Client: The target is a Fur family transcriptional regulator from uncultured Blautia sp.: MATLKYSRQRERIREYVRSCKEHPTADNVYGVMKEEFPNISLGTVYRNLSLLVELGEITKISIDNGPDRFDCNTKPHSHFICIHCHCIQDIEIPEIDCVVEKASEDINGKISAHRTTLYGICKQCLEEEKKKKLLDNFYQVC

The starting antibody Fv, with heavy (HC) and light (LC) chains each numbered sequentially, is: VH: EVQLQQSGAELVKAGASVKLSCPASGLSLYGATIHWVKQRPEQGLEWIGRIIAVNGFTKFDPKFQGKATITADTSSNTAYLQLSSLTSEDTAVYYCAREEEFALAYWGQGTTLTVSS VL: DIQMTQSSSSFSVSLGDRVTITCKATEDIHYEVAWYQQKPGSAPRLLISGASNLQTGVPSRFSGSGSGKDYTLSITSLQTEDVATYYCQQSLKDPSTFGGGTKLEIK

Predicted structure:
Amino acid sequence: MATLKYSRQRERIREYVRSCKEHPTADNVYGVMKEEFPNISLGTVYRNLSLLVELGEITKISIDNGPDRFDCNTKPHSHFICIHCHCIQDIEIPEIDCVVEKASEDINGKISAHRTTLYGICKQCLEEEKKKKLLDNFYQVC
Amino acid sequence: EVQLQQSGAELVKAGASVKLSCPASGLSLYGATIHWVKQRPEQGLEWIGRIIAVNGFTKFDPKFQGKATITADTSSNTAYLQLSSLTSEDTAVYYCAREEEFALAYWGQGTTLTVSS
Amino acid sequence: DIQMTQSSSSFSVSLGDRVTITCKATEDIHYEVAWYQQKPGSAPRLLISGASNLQTGVPSRFSGSGSGKDYTLSITSLQTEDVATYYCQQSLKDPSTFGGGTKLEIK
């Protein structure tokens, strides 16, 4: 319900992020926004994305050794991040509510938010690793 | 049309706290981001932090973490800066400013704070 | 944190001069810079946003330019009312930071 002063650029950025099935970076959003706003800067895109995160309309996914990604799903949920290709997958962990409840008992307070990020190697990167190992073994037999 | 009419000069003893007000007129703070800026006598501008009035989100320069608290009351259309544990280093003019397009487009006239020993 | 450095703390200038004030960031700020004018006893006044966007009511002799880490404020045909201190500010990343200021003084 609460809104800032209208900005056409911010609304179009918001619409793109909310319609995007992938988890775009600021550069991805910038590339798309330049089509409608040729003079828009990456800085303007980044500041609007940051503002939308601060307003709670989108979330930011921070990646070690990679650019931040943006997610339209603001409800608590979990992410899997591949440490090799940096792909992001949404995952559901129904048991997380139980973990949060137990944590609340330990602190004797109310937990208002949580996020779970899992890091590993995606299926595609695992398959490439297997192919690389098979090839290395082949050349060693020479 | 938009005006930030800051509270008047303050003389406060070291160790105390002070709460500076920034009432706005001409537009609702509800849709605004308000910044606070410090300027010591004969010196430059220092960003203290900002608040998004609609949800209370704040960000601060780390130098002011624990020193400054920024709040907004949309029912009175007023932003506030509270400074704690005052020292002579806190003697300055304090500006509130309203952001437009990520720049500080509207400035209050400033409130002079003098901290006495 | 991003630091903003203005190359000169003051300039001695003559009326009618072209004046250029520079501001350098420690990292690329992607045009997220604003320029302010402050006269003694007054609050700062926004002149330029987004590196080059002249604000309403600001004389056309003011202009902004730059990219990457390096930005400039230019004043053509300096007038007496332009005697002031000028600040740049980056707003790309928190904490937002100001340059140290550049004071213009008439010779």
């Amino acid at each position: 319900m609460a809104t800032l002063k209208y900005s056409r650029q911010r609304e179009r950025i918001r619409e793109y992020v909310r319609s995007c099935k992938e988890h775009p970076t600021a550069d991805n959003v910038y590339g798309v926004m330049k089509e409608e706003f040729p003079n828009i800067s990456l800085g303007t895109v980044y500041r609007n994305l940051s503002l939308l995160v601060e307003l709670g309309e989108i979330t930011k996914i921070s990646i070690d050794n990679g650019p931040d990604r943006f997610d339209c799903n603001t409800k608590p949920h979990s992410h899997f991040i591949c440490i090799h290709c940096h792909c992001i997958q949404d995952i559901e962990i129904p048991e997380i509510d139980c973990v949060v409840e137990k944590a609340s008992e330990d602190i004797n307070g109310k937990i208002s938010a949580h996020r779970t990020t899992l890091y590993g190697i995606c299926k595609q990167c695992l398959e490439e690793e297997k192919k690389k190992k098979l090839l290395d073994n082949f050349y060693q037999v020479c | 049309e938009v005006q930030l009419q800051q509270s008047g000069a303050e003389l406060v003893k070291a160790g105390a706290s002070v709460k500076l007000s920034c009432p706005a007129s001409g537009l609702s703070l509800y849709g605004a981001t308000i910044h606070w800026v410090k300027q010591r006598p004969e010196q430059g501008l220092e960003w203290i932090g900002r608040i998004i009035a609609v949800n209370g989100f704040t960000k601060f320069d780390p130098k002011f973490q624990g020193k400054a608290t920024i709040t907004a009351d949309t029912s009175s259309n007023t932003a506030y800066l509270q400074l704690s544990s005052l020292t002579s280093e806190d003697t300055a003019v304090y500006y509130c400013a309203r952001e437009e397009e990520f720049a500080l487009a509207y400035w209050g006239q400033g409130t002079t704070l003098t901290v006495s020993s | 944190d991003i630091q903003m450095t203005q190359s000169s703390s003051s300039f001695s200038v003559s009326l009618g001069d072209r004046v250029t004030i520079t501001c350098k960031a420690t990292e690329d700020i992607h045009y997220e810079v604003a320029w302010y004018q402050q006269k003694p006893g007054s609050a700062p006044r926004l002149l330029i946003s987004g590196a080059s966007n002249l604000q309403t009511g600001v004389p056309s002799r003011f202009s902004g330019s730059g990219s990457g880490k390096d930005y400039t404020l230019s004043i053509t045909s300096l007038q007496t009312e332009d005697v002031a201190t000028y600040y740049c500010q980056q707003s790309l990343k928190d904490p937002s930071t100001f340059g140290g200021g550049t004071k213009l003084e008439i010779k």

Consultant: All structures and binding effects here are computed, not measured.

Client: In CDR-H2, HC V54 rests against target A2, and HC F57 against target E54. Does HC V54I + F57E weaken predicted binding?

Consultant: Yes, greatly, and no reliable pose emerges. The new glutamate may repel target E54, though the bulkier isoleucine could also contribute. The starting design remains the template.

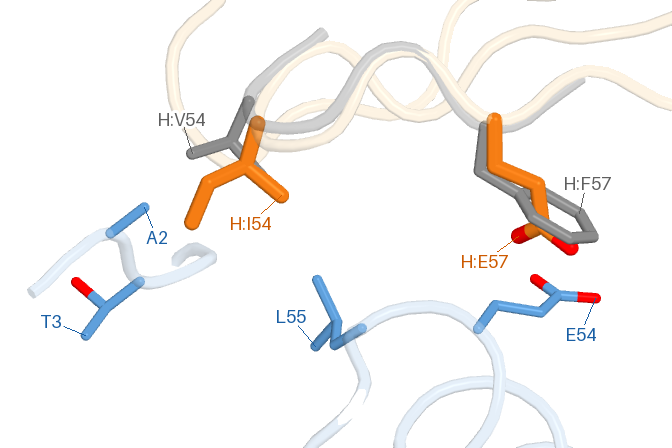
HC V54I + F57E overlaid on the template's pose near target A2 and E54, with old side chains gray, new ones orange and target residues blue. In every panel, a dashed line is a polar contact in that particular model; the text goes by what most predictions agree on, which may be fewer bonds.

Client: HC R50 forms a salt bridge with target E54 and sits near the like-charged target R47. HC R50K + F57Y: keep or toss?

Consultant: Toss; predicted binding is far worse, and the pose uncertain. Lysine keeps the charge but perhaps lacks arginine's reach, or the tyrosine hydroxyl may fit poorly.

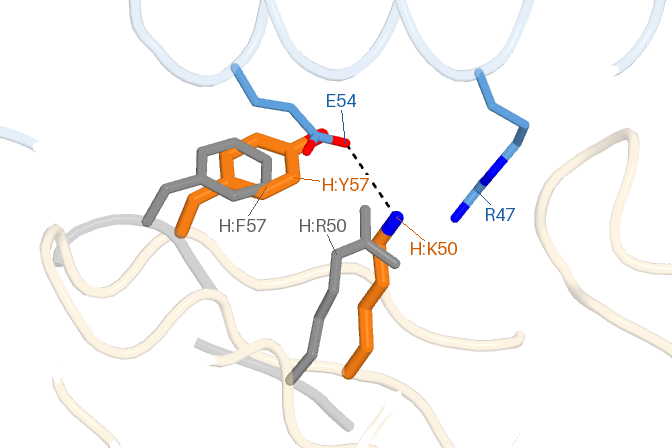
HC R50K + F57Y near target R47 and E54.

Client: HC F102, in CDR-H3, lies against target R47, N48 and L51. Does HC F57N + F102Y reduce the hold?

Consultant: Yes, the predicted hold drops sharply, with no dependable pose. Both edits make a packing side chain more polar, which may be costly where water is excluded.

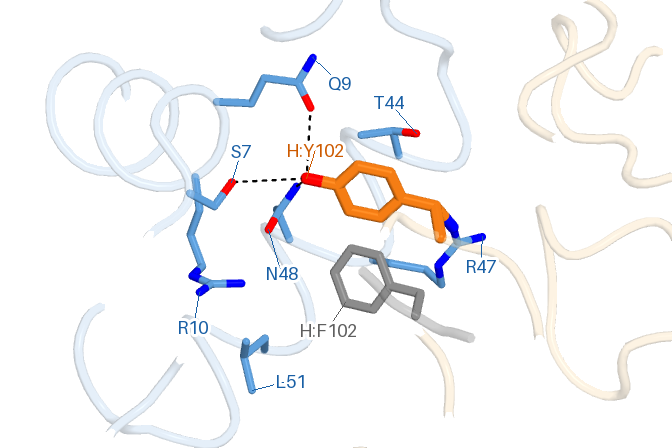
HC F102Y beside target R47, N48 and L51.

Client: HC Y30, in CDR-H1, grazes target A2 and T3, while HC I52 presses on target E54. Would the HC Y30W + I52L mutant lose grip?

Consultant: Yes, its modelled grip loosens greatly, and its placement is unclear. A larger ring or a differently branched side chain might fit badly, but the effects can't be separated.

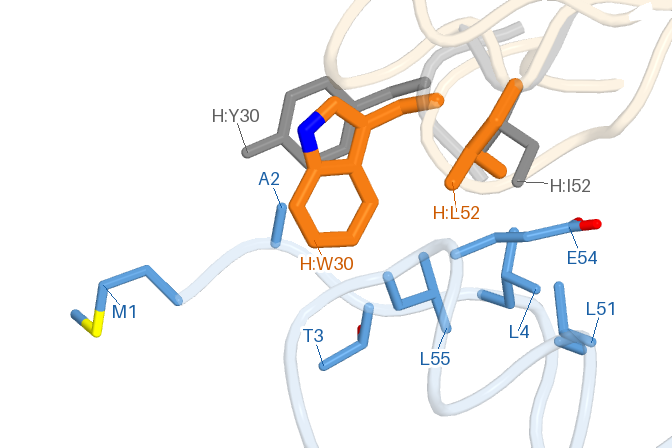
HC Y30W + I52L overlaid on the template's pose near target A2, T3 and E54.

Client: HC N55 hydrogen-bonds to the backbone of target E54. Does HC Y30F + N55E make a weaker binder?

Consultant: Yes, a much weaker one by prediction, without a trustworthy pose. Glutamate lacks asparagine's hydrogen-bond donor and brings negative charge near target E54. The lost tyrosine hydroxyl may matter too.

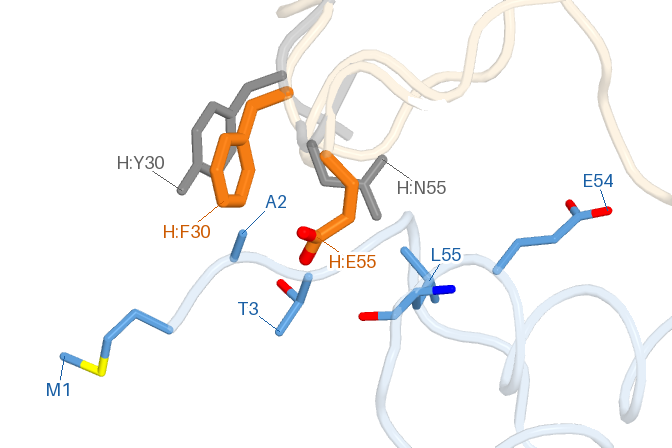
HC Y30F + N55E overlaid on the template's pose near target A2, T3 and E54.

Client: The backbone of LC S91, in CDR-L3, hydrogen-bonds to target R47. HC R50Y + LC S91E: keep or toss?

Consultant: Toss; computed binding falls steeply, and no convincing pose is found. Tyrosine cannot replace the salt bridge to target E54, and glutamate may crowd serine's small site.

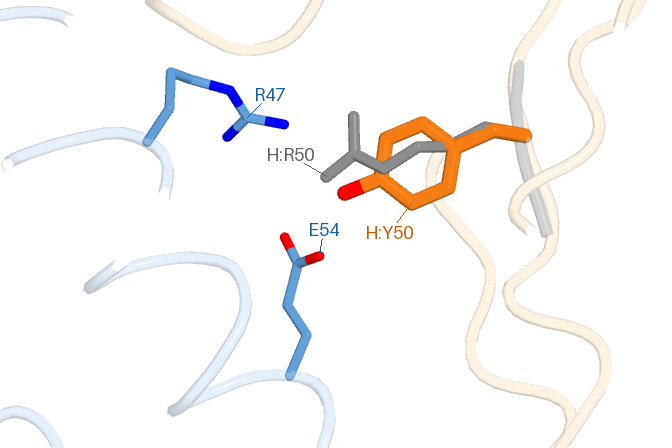
HC R50Y overlaid on the template's pose near target R47 and E54.

Client: In CDR-H1, HC L29 has no lasting target contact, and HC G31 brushes target T3, L4 and K5. Does HC L29S + G31P reduce the hold?

Consultant: No, the predicted hold becomes firmer, and this mutant is now the template. HC P31 nestles against target L51 and L55, while HC Y30 gains packing on target L55 and a hydrogen bond to target E57. Proline plausibly stiffens the loop and offers the leucines a nonpolar surface. HC S29 makes no steady contact but could help reshape the loop.

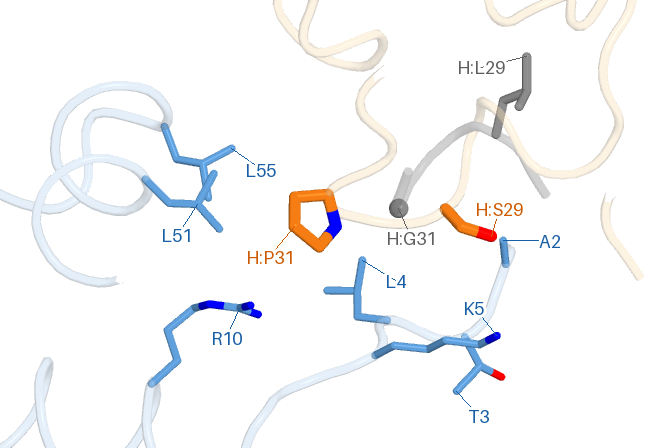
HC L29S + G31P with target K5, L51 and L55.

Client: In CDR-L1, LC Y31 now only skims target S41. LC E32 packs against target G43 and R47, forms a salt bridge with the latter, and hydrogen-bonds to target T44's side chain and backbone. Would LC Y31E + E32Q lose grip?

Consultant: No, its predicted grip tightens, so it becomes the template. LC E31 still skims target S41. LC Q32 retains the packing and a hydrogen bond to target T44, but loses the salt bridge and the backbone bond. The contacts don't explain the gain, though a neutral amide may be easier to bury.

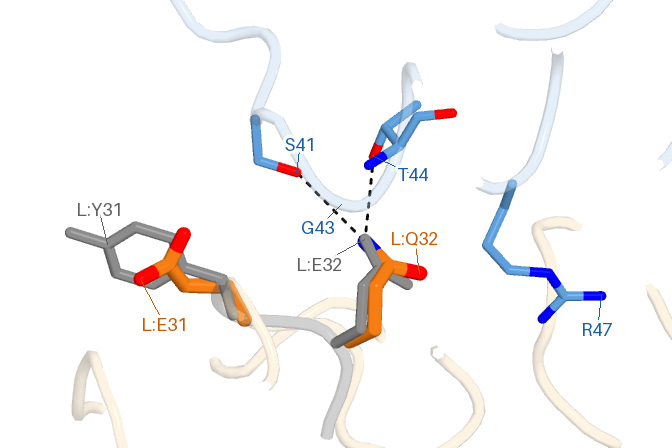
LC Y31E + E32Q near target S41, G43, T44 and R47.

Client: With HC F57 against target E54 and LC Q32 against target G43, T44 and R47, does HC F57K + LC Q32N weaken binding?

Consultant: Yes, predicted binding is far weaker. HC K57 only grazes target V53 and E54, forming no salt bridge. LC N32 hardly reaches target G43 and R47 and loses the hydrogen bond. LC L92 also leaves target G43, and HC R50 no longer sits near target R47. Asparagine seems too short, and lysine a poor substitute for a flat ring.

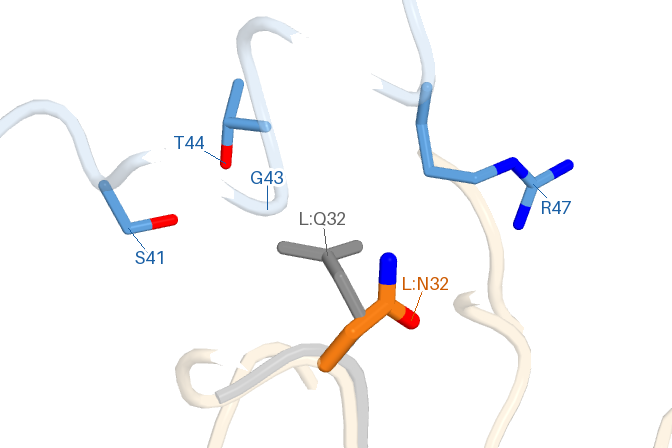
LC Q32N near target G43, T44 and R47.

Client: In this template, HC E100 of CDR-H3 just brushes target T3, and HC R50 still pairs with target E54. HC R50V + E100V: keep or toss?

Consultant: Toss; modelled binding is much worse, with no settled pose. Losing the salt bridge is a plausible cause, although HC R50 is never edited alone.

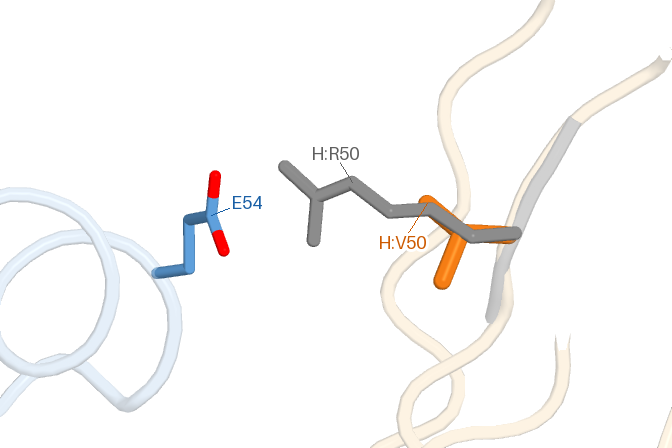
HC R50V overlaid on the template's pose near target E54.

Client: HC E101 lies against target A2 and Y6, and HC N55 still bonds to target E54's backbone. Does HC N55L + E101Y reduce the hold?

Consultant: Yes, the expected hold is greatly reduced, and the pose is unresolved. Leucine cannot make that hydrogen bond, and tyrosine may crowd the target's N-terminal segment.

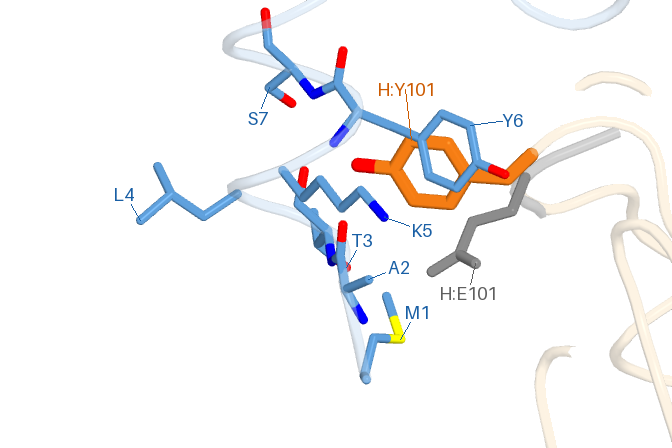
HC E101Y overlaid on the template's pose near target A2 and Y6.

Client: HC I52 packs against target E54, while HC Y106 in CDR-H3 has no regular target contact. Would HC I52V + Y106I lose grip?

Consultant: Yes, its predicted grip loosens, though less drastically. HC V52 only skims target E54 and L55, and HC I106 stays out of steady contact. The shorter valine probably leaves a gap, but an indirect effect of HC Y106I is possible.

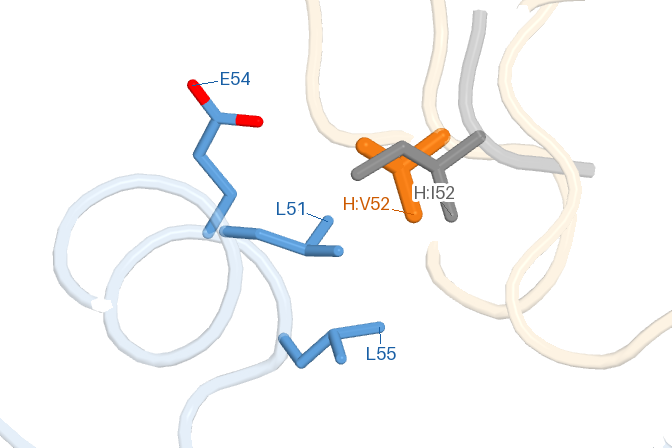
HC I52V near target L51, E54 and L55.

Client: LC H30 rests on target L42, and LC S91's backbone bonds to target R47. Does LC H30T + S91Q make a weaker binder?

Consultant: Yes, far weaker by prediction. Both contacts survive, and LC T30 even adds a hydrogen bond to target G43's backbone. However, LC Q32 loses its packing on target R47, and LC L92 on target G43. The edits may displace these neighbours, costing more than the new bond supplies.

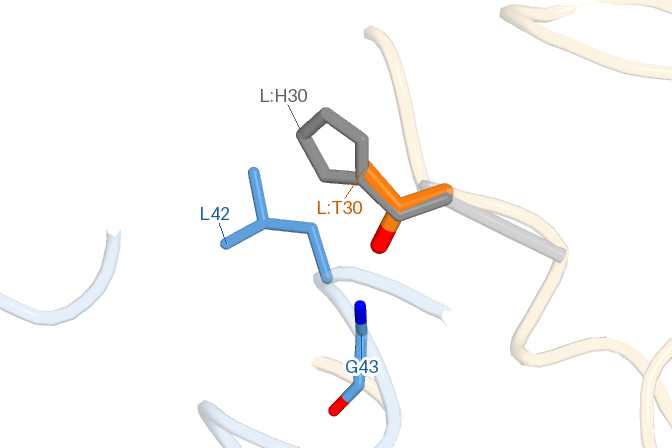
LC H30T beside target L42 and G43.

Client: Neither HC S28 in CDR-H1 nor HC A53 in CDR-H2 touches the target consistently. HC S28T + A53F: keep or toss?

Consultant: Keep; predicted binding improves, making this the template. HC T28 packs against target A2, HC Y30 gains packing on target L4 and Y6, and both form backbone-to-backbone hydrogen bonds with target K5. Threonine's branching may favor an extended backbone that pairs with this segment. HC F53 has no steady contact, but could contribute indirectly.

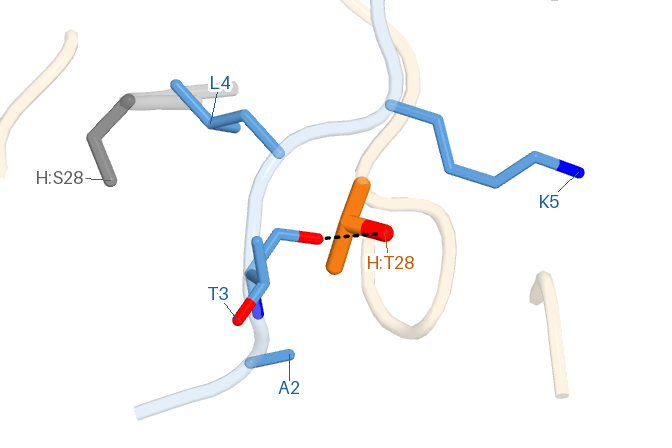
HC S28T near target A2, L4 and K5, with the earlier binder overlaid on the new pose.

Client: Which design comes out best overall?

Consultant: That last mutant, carrying HC S28T + L29S + G31P + A53F and LC Y31E + E32Q. It has a confidently modelled interface and is predicted to bind far better than the start: VH: EVQLQQSGAELVKAGASVKLSCPASGLTSYPATIHWVKQRPEQGLEWIGRIIFVNGFTKFDPKFQGKATITADTSSNTAYLQLSSLTSEDTAVYYCAREEEFALAYWGQGTTLTVSS VL: DIQMTQSSSSFSVSLGDRVTITCKATEDIHEQVAWYQQKPGSAPRLLISGASNLQTGVPSRFSGSGSGKDYTLSITSLQTEDVATYYCQQSLKDPSTFGGGTKLEIK

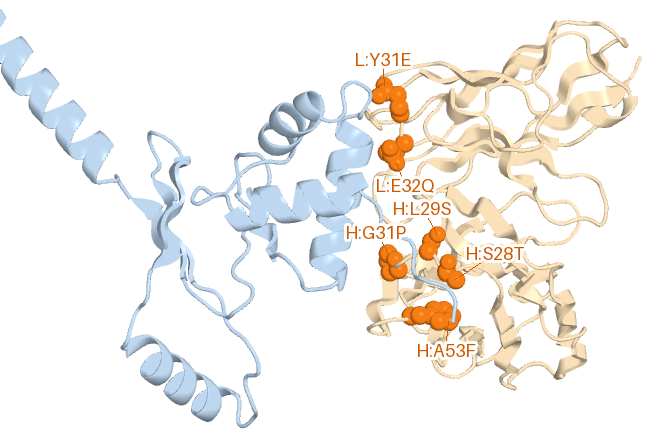
The final complex, with the target pale blue, the binder pale orange and side chains that differ from the start as orange spheres.

Client: What does this target want from a binder?

Consultant: The predictions favor a CDR-H1 that follows the target's N-terminal segment, with HC T28 and Y30 pairing with target K5's backbone and a compact, nonpolar HC P31 against target L51 and L55. Around target E54, they favor a long positive side chain at HC R50, a hydrogen-bond donor at HC N55 and nonpolar packing from HC I52 and F57.

Target R47, N48 and L51 suit the plain aromatic ring of HC F102. On the light chain, the predictions favor LC Q32, long enough to hydrogen-bond to target T44, and a small LC S91 whose backbone meets target R47. LC H30 covers target L42, and LC L92 covers target G43 and Y46.

They disfavor acidic residues facing target E54, replacing HC R50 or F57, shortening HC I52 or LC Q32, and enlarging LC S91. Since every mutant pairs two edits, these preferences for individual positions remain inferences.